# Editing a nanobody against an ArsR family regulator

The nanobody covers a patch of an ArsR family transcriptional regulator made of helix surfaces, adjoining loops and β-strands. All structures here are computed rather than measured, as is every verdict on whether binding rises, falls or holds.

Target: MSPSKLDRYLNILETLVDRPRKTDQIAYKTRMKQPMVKHHLVFLVANDVVEKRSSSNKQVFYAITEKGFAVFKTLRAMKYAQKLRDSLSVIDEASEVASVLLKHNPQGKKR

Starting nanobody: QVQLVESGGGLVQPGRSLRLSCAASGYSSALTYVAWYRQAPGKQRELVASINIAGTATYADSVKGRFTISRDNGKNTVYLQMNSLKPEDTAVYYCNVEYLDYWGQGTQVTVSS

Structure prediction before any mutation:
Amino acid sequence: MSPSKLDRYLNILETLVDRPRKTDQIAYKTRMKQPMVKHHLVFLVANDVVEKRSSSNKQVFYAITEKGFAVFKTLRAMKYAQKLRDSLSVIDEASEVASVLLKHNPQGKKR
Amino acid sequence: QVQLVESGGGLVQPGRSLRLSCAASGYSSALTYVAWYRQAPGKQRELVASINIAGTATYADSVKGRFTISRDNGKNTVYLQMNSLKPEDTAVYYCNVEYLDYWGQGTQVTVSS
């Protein structure tokens, strides 16, 4: 199963926290193919999450913006909260089953 | 085009302090990666300090506890506070911003009696 779309964006942004990088460097660090990285970068640039830049030798590189870092932190927190919710849901399901089993013993104490 | 102007260098006695500044122009957004390098005569340019978008600073072992890198929020200005200067700190200091292959003329720091 491929990483989720959220995971791909988070992985790209994480590589840019330290410093700006070129597409091939991002692809290497995220283990994504370059066309996939470019596809995601188009969206990130369009939304001012990442900024496209040129060096003095005409090489193109990408930098996370302040907005982008805020977005990155928010999305990472949402992903963590989703993982926690999934784990709690498993715990809740176990508690639900236990509750049902207790209800199969109706009423020794009523009364 | 990005331009970098380093300033604040000078001749000082050992144990004194200097504050270097770097003005980066040609950018419309705030700086997200800033670094200071230095180069003494006959030596390779070495990283002195850096700070990333997350605010994580890294220092060369030889300057830890004495130097502090910072940047001004909302401005494209980078600082290096250098305390307890030693003769070994004598070098031309260069700033680097956004990991660009751009270098200014630097600012000379000379620490001698």
């Amino acid at each position: 199963m491929s990483p989720s779309k959220l995971d791909r964006y988070l992985n790209i942004l994480e590589t840019l926290v330290d410093r700006p990088r070129k597409t091939d460097q991002i692809a290497y660090k995220t283990r994504m193919k370059q066309p996939m990285v470019k596809h995601h970068l188009v969206f990130l640039v369009a939304n001012d999450v990442v900024e496209k830049r040129s060096s003095s030798n005409k090489q193109v590189f990408y930098a996370i913006t302040e907005k982008g870092f805020a977005v990155f932190k928010t999305l990472r927190a949402m992903k963590y909260a989703q993982k926690l919710r999934d784990s709690l849901s498993v715990i809740d399901e176990a508690s639900e089953v236990a509750s049902v089993l207790l209800k199969h013993n109706p009423q020794g104490k009523k009364r | 085009q990005v331009q970098l102007v380093e300033s604040g260098g000078g001749l000082v006695q050992p144990g004194r302090s200097l504050r270097l500044s770097c003005a980066a122009s040609g950018y419309s957004s705030a700086l997200t990666y800033v670094a200071w390098y230095r180069q003494a005569p006959g030596k390779q340019r070495e990283l002195v300090a850096s700070i990333n978008i997350a605010g994580t600073a890294t220092y060369a072992d030889s300057v830890k506890g004495r130097f502090t890198i910072s940047r001004d929020n909302g401005k494209n200005t980078v600082y290096l506070q250098m305390n307890s200067l030693k003769p070994e700190d004598t070098a031309v200091y260069y700033c680097n911003v956004e990991y660009l292959d751009y270098w200014g003329q630097g600012t000379q720091v000379t620490v001698s009696s």

Numbering is sequential along each chain, not by an antibody scheme. Every edit is in the nanobody, and each mutant is compared with the parent sequence, the best design so far.

## I to L at position 53

Q: Would I to L at position 53 disrupt binding?

A: Yes, severe disruption is predicted. In CDR2, I53 rests against target V17, E66 and F69; with leucine, no reliable pose emerges. Both are hydrophobic, so isoleucine's β-branched shape probably matters.

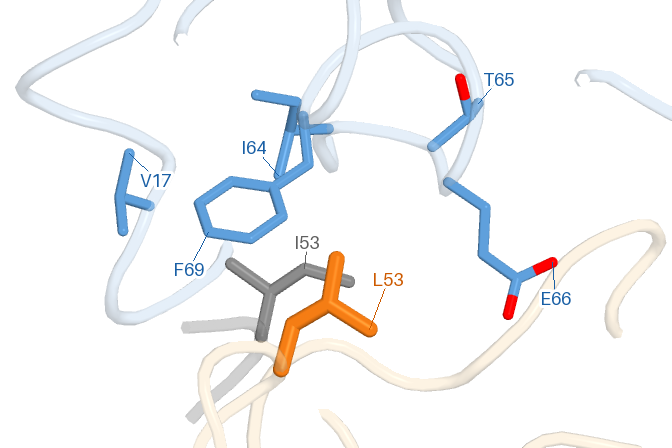
I to L at position 53 beside target V17, E66 and F69, with the old side chain gray, the new orange and target residues blue. Here and below, any dashes link polar atoms that lie close in one sampled model; the description keeps to bonds found in a majority of the models.

## S to G at position 29, T to N at 32, Y to R at 99

Q: Would this triple mutant be preferred over the parent sequence?

A: Yes, it is predicted to bind better. The pose shifts. In CDR1, G29 gives up serine's hydrogen bond to target E51, while N32 gains one to target R53. In CDR3, R99 trades tyrosine's contacts with target R19 for packing against R53 and F61, keeping P20. No edit can claim sole credit, and all three carry forward.

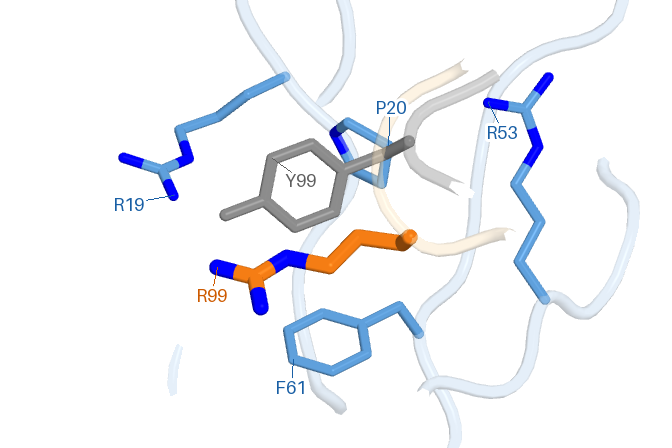
Y to R at position 99 near target R19, P20, R53 and F61, with the old binder laid onto the new pose.

## N to L at position 32, Y to E at 33, A to I at 54

Q: Consider these edits together. Do they raise, lower or preserve binding?

A: They lower predicted binding sharply, leaving no dependable pose. Leucine cannot make N32's hydrogen bond to target R53, glutamate lacks Y33's broad ring, and isoleucine adds bulk where A54 meets target F69. Any could be responsible.

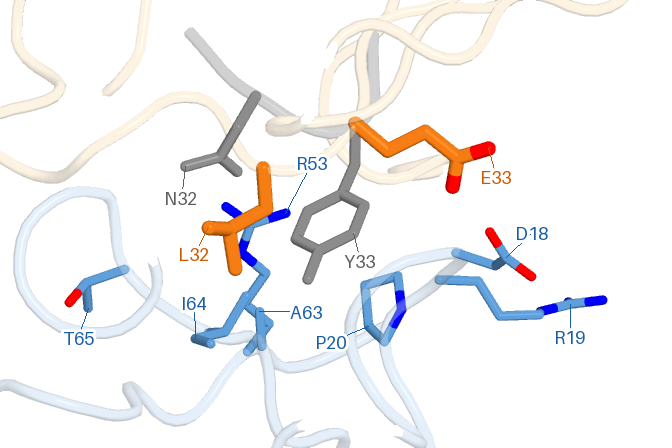
Y to E at position 33 and N to L at 32 near target R19, P20 and R53, laid onto the earlier pose.

## Y to K at position 33

Q: If we introduced Y to K at position 33, should we expect improvement?

A: No, expect a steep decline, with no credible pose. In CDR1, Y33 hydrogen-bonds to the backbone of target L16 and I64 and lies across D18, R19, P20 and A63. A flexible, charged chain seems a poor substitute for that ring.

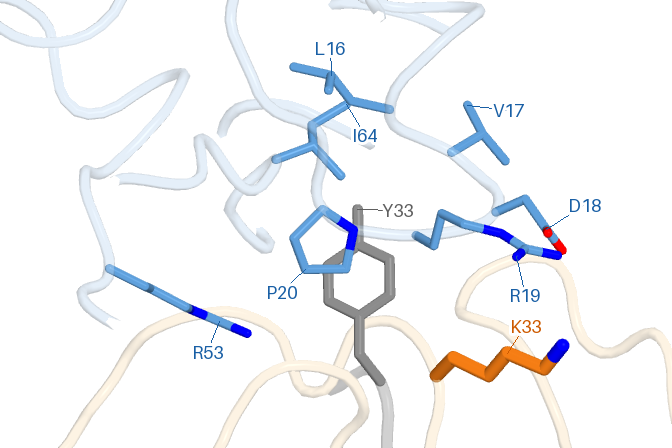
Y to K at position 33 near target L16, D18, R19, P20 and I64.

## L to P at position 100

Q: Would L to P at position 100 be expected to bind less well than the parent sequence?

A: No, much better binding is predicted. Leucine touches target R53; proline also reaches S55 and F61, perhaps by fixing a useful CDR3 bend. As the pose shifts, binder Y27 and A30 gain hydrogen bonds to target R53, while Y33 loses several contacts. P100 joins the parent sequence.

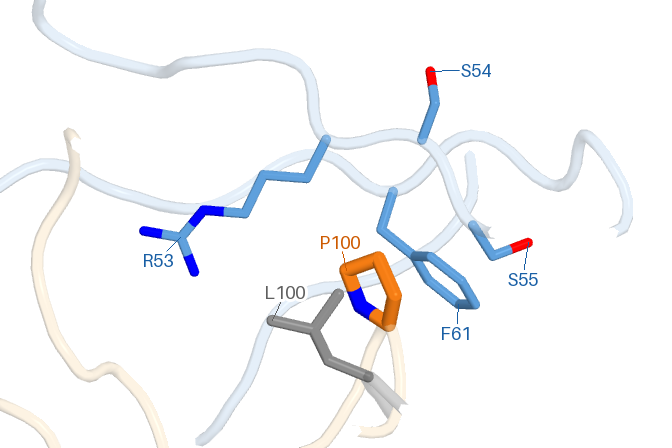
L to P at position 100 near target R53, S55 and F61, with the old binder laid onto the new pose.

## N to T at position 32

Q: Would N to T at position 32 disrupt binding?

A: Yes, predicted binding weakens. N32 now touches target P20 and hydrogen-bonds to R53 and the I64 backbone. Threonine merely rests against I64, apparently too short to bridge those partners.

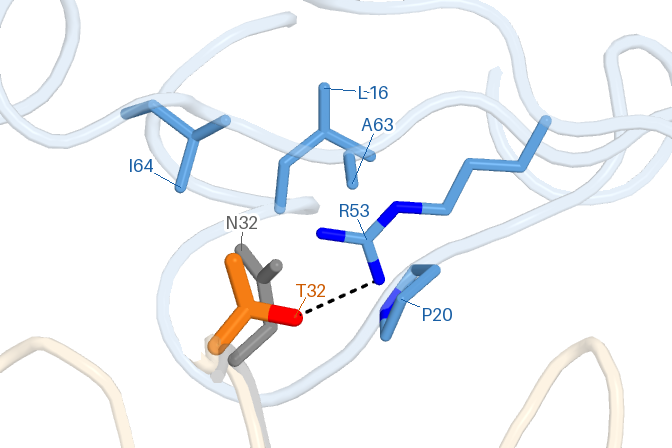
N to T at position 32 near target P20, R53 and I64.

## A to I at position 30, N to G at 52, Y to F at 102

Q: Would this mutant be preferred for engaging the target?

A: No, the parent sequence is predicted to bind far better, and the mutant has no trustworthy pose. Isoleucine may crowd A30's place beside target R53 and E66, and glycine removes N52's hydrogen bond to target D18. Y102, in CDR3, has no stable contact to lose. The effects cannot be separated.

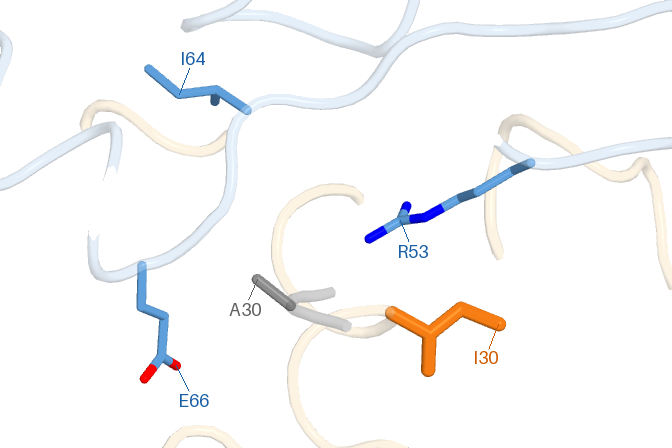
A to I at position 30 near target R53 and E66, laid onto the earlier pose.

## G to S at position 29, A to G at 30, R to Y at 99

Q: Do these three edits raise, lower or preserve binding?

A: They lower predicted binding greatly. S29 bonds to target E51, but G30 only grazes target R53, and Y99 lacks arginine's hydrogen bond to the target P20 backbone. Binder Y27 and N32 also lose their bonds to R53. Blame cannot be assigned to one edit.

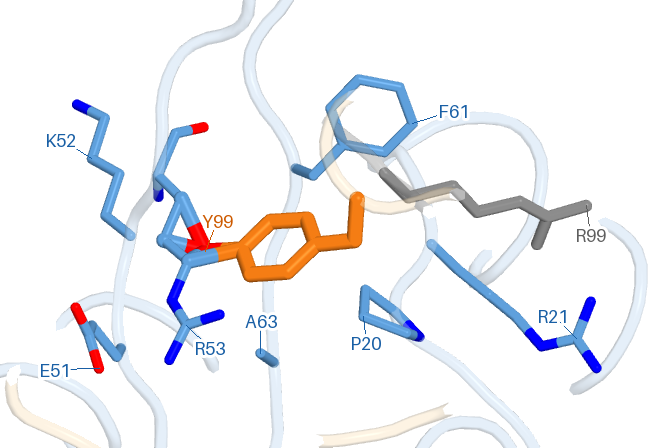
R to Y at position 99 near target P20, R53 and F61.

## P to V at position 100

Q: Should we expect P to V at position 100 to improve the binder?

A: No, expect a large decline. Valine keeps none of proline's steady contacts with target R53, S55 and F61, and binder E98 loses its salt bridge to target R19. Hydrophobicity alone appears insufficient.

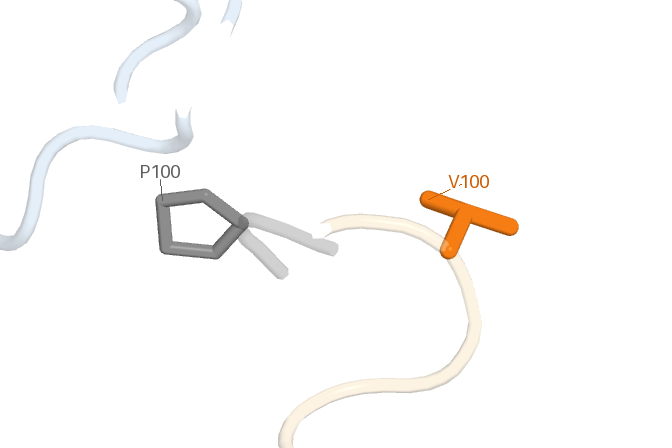
P to V at position 100, with the old binder laid onto the new pose and no target residues drawn.

## N to F at position 32

Q: Would N to F at position 32 be expected to bind less well than the parent sequence?

A: Yes, it is predicted to bind far less well. Phenylalanine leans on target E66 but cannot replace the amide's hydrogen bonds to R53 and I64. New contacts from binder Y33 evidently do not compensate.

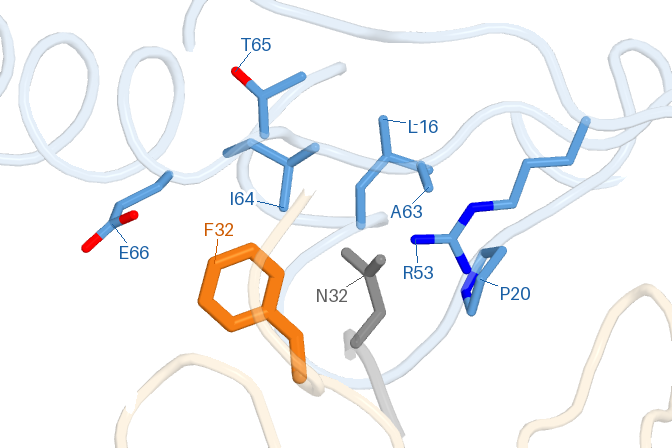
N to F at position 32 near target R53, I64 and E66.

## P to Y at position 100

Q: Would P to Y at position 100 disrupt binding?

A: Yes, heavy disruption is predicted. Tyrosine retains target R53 but loses S55 and F61. Binder D101 gains a bond to target S56, yet E98's salt bridge disappears again. Proline now outperforms leucine, valine and tyrosine, suggesting that loop shape matters.

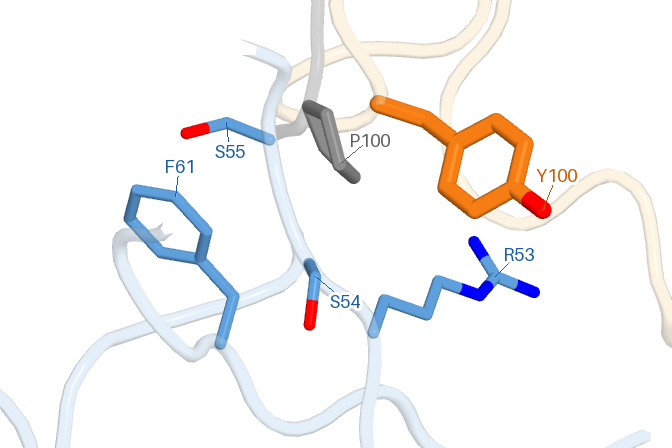
P to Y at position 100 near target R53, S55 and F61.

## A to G at position 30

Q: Would A to G at position 30, on its own, be preferred over the parent sequence?

A: Yes, it is predicted to bind better. Glycine keeps the backbone hydrogen bond to target R53 and gives up packing against E66. Binder Y27 loses its bond to R53, but S28 and G29 now bond to target E51, and G29 to the E66 backbone. Dropping the methyl may let CDR1 settle closer. G30 carries forward.

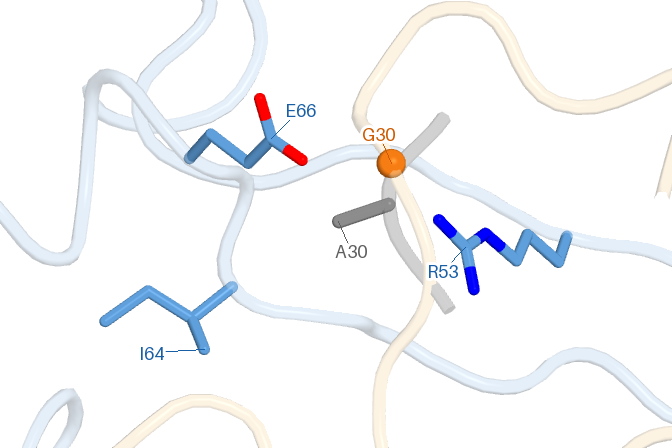
A to G at position 30 near target R53 and E66.

## R to Y at position 99

Q: Consider R to Y at position 99 alone. Does it raise, lower or preserve binding?

A: It lowers predicted binding markedly, despite removing a positive charge near target R19 and R21. Tyrosine still covers target R19, P20 and F61, but the P20 backbone bond goes, as does binder N32's bond to target R53. Those bonds seem to outweigh the repulsion.

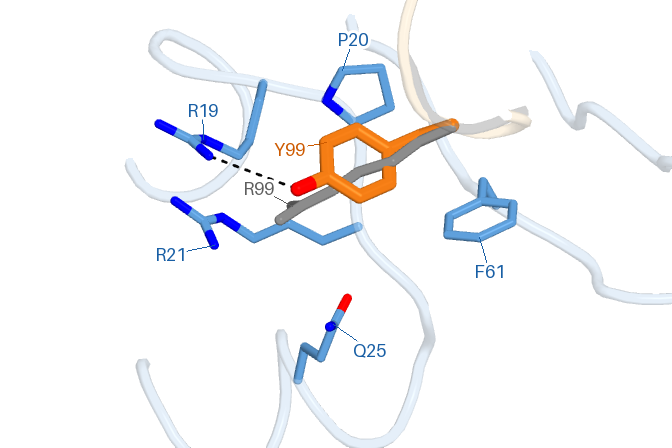
R to Y at position 99 near target R19, P20, R21 and F61.

## G to N at position 30

Q: Should we expect improvement from G to N at position 30?

A: No, expect a major decline. Asparagine keeps the backbone bond to target R53 and adds one to E66, but binder S28 and G29 lose theirs to target E51 and E66. A side chain here probably displaces its neighbours.

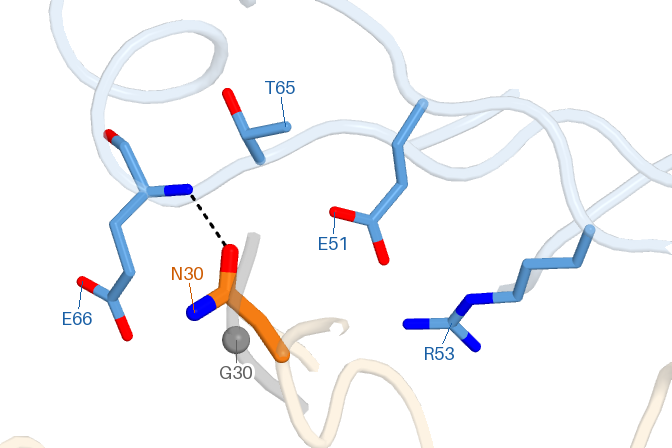
G to N at position 30 near target E51, R53 and E66.

## Y to N at position 33, A to G at 54, R to K at 99

Q: Would this mutant be expected to bind less well?

A: Yes, its predicted binding is much weaker. N33 and G54 only brush target R19 and F69, respectively, where their predecessors pack. K99 keeps the charge and touches target P20 and F61, but misses the P20 backbone bond. Each loss may contribute.

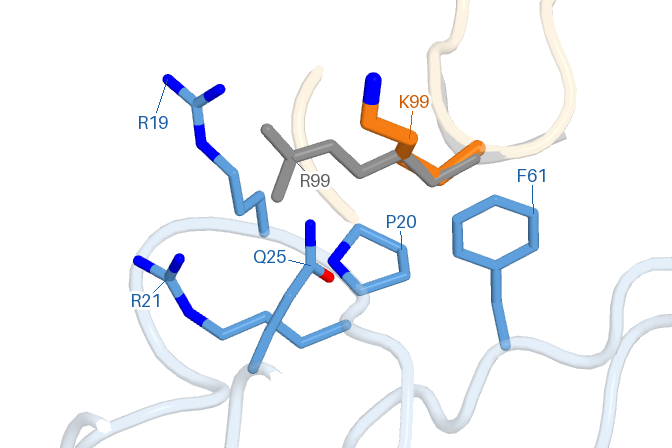
R to K at position 99 near target R19, P20 and F61.

## G to I at position 30, L to G at 31, Y to Q at 102

Q: Would this combination disrupt binding?

A: Yes, strongly, according to the prediction. I30 loses the backbone bond to target R53, and binder G29 and N32 lose hydrogen bonds too. Positions 31 and 102 have little contact before or after. Crowding at 30 is plausible but not isolated.

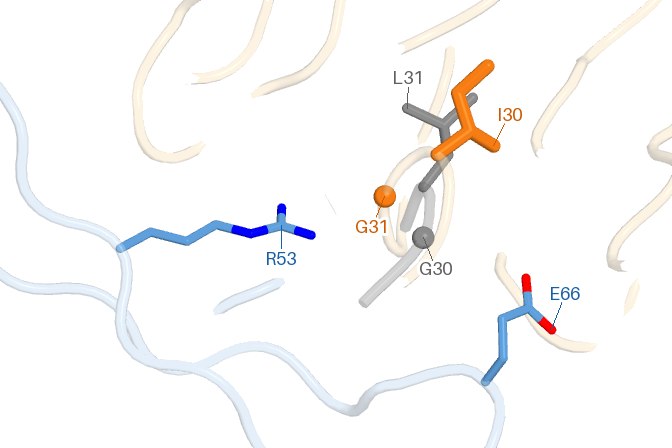
G to I at position 30 and L to G at 31 near target R53 and E66.

## N to L at position 52

Q: Would N to L at position 52 be preferred?

A: No, the parent sequence is predicted to bind far better. Leucine is similar in size but cannot hydrogen-bond to target D18 and scarcely reaches it. The pose shifts, and binder I53 loses target V17.

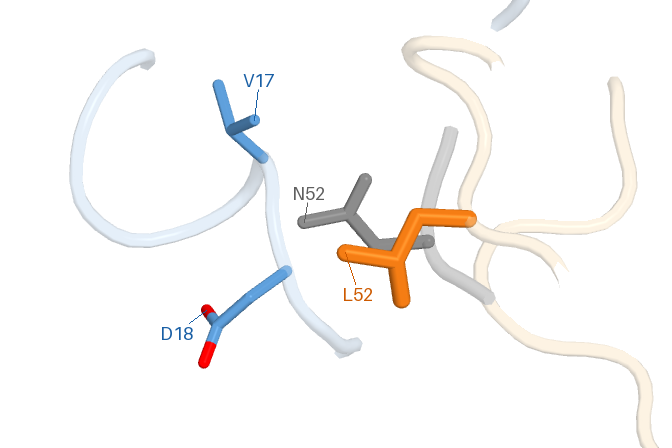
N to L at position 52 near target V17 and D18.

## What this target wants

The best design carries G29, G30, N32, R99 and P100. It has a confidently modelled interface and is predicted to bind far better than the start.

Final nanobody: QVQLVESGGGLVQPGRSLRLSCAASGYSGGLNYVAWYRQAPGKQRELVASINIAGTATYADSVKGRFTISRDNGKNTVYLQMNSLKPEDTAVYYCNVERPDYWGQGTQVTVSS

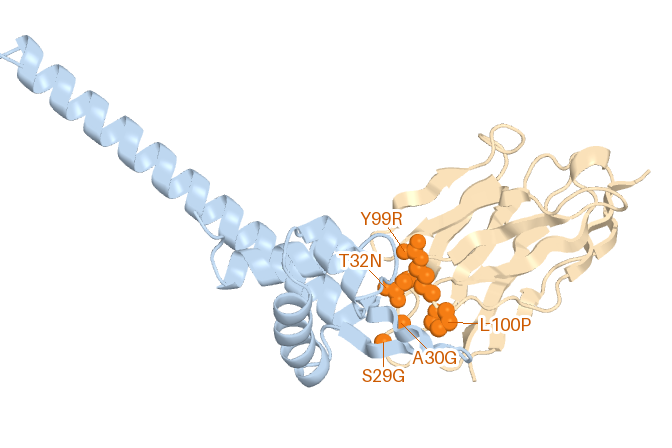
The final complex, target pale blue and binder pale orange, with side chains that differ from the start as orange spheres.

In CDR1, the predictions favor glycine at 30, within a stretch that hydrogen-bonds to target E51, R53 and E66. They also favor an amide at 32 bridging target R53 and the I64 backbone, and tyrosine at 33 against target R19.

In CDR2, they favor N52 bonding to target D18, and isoleucine at 53 against target V17, I64, E66 and F69.

In CDR3, they favor arginine at 99 reaching the target P20 backbone, and proline at 100 against target S55 and F61, with binder E98 paired to target R19.

They argue against bulk at 30, hydrophobic replacements for N32 or N52, lysine at 33, and assuming that a similar side chain will serve at 53.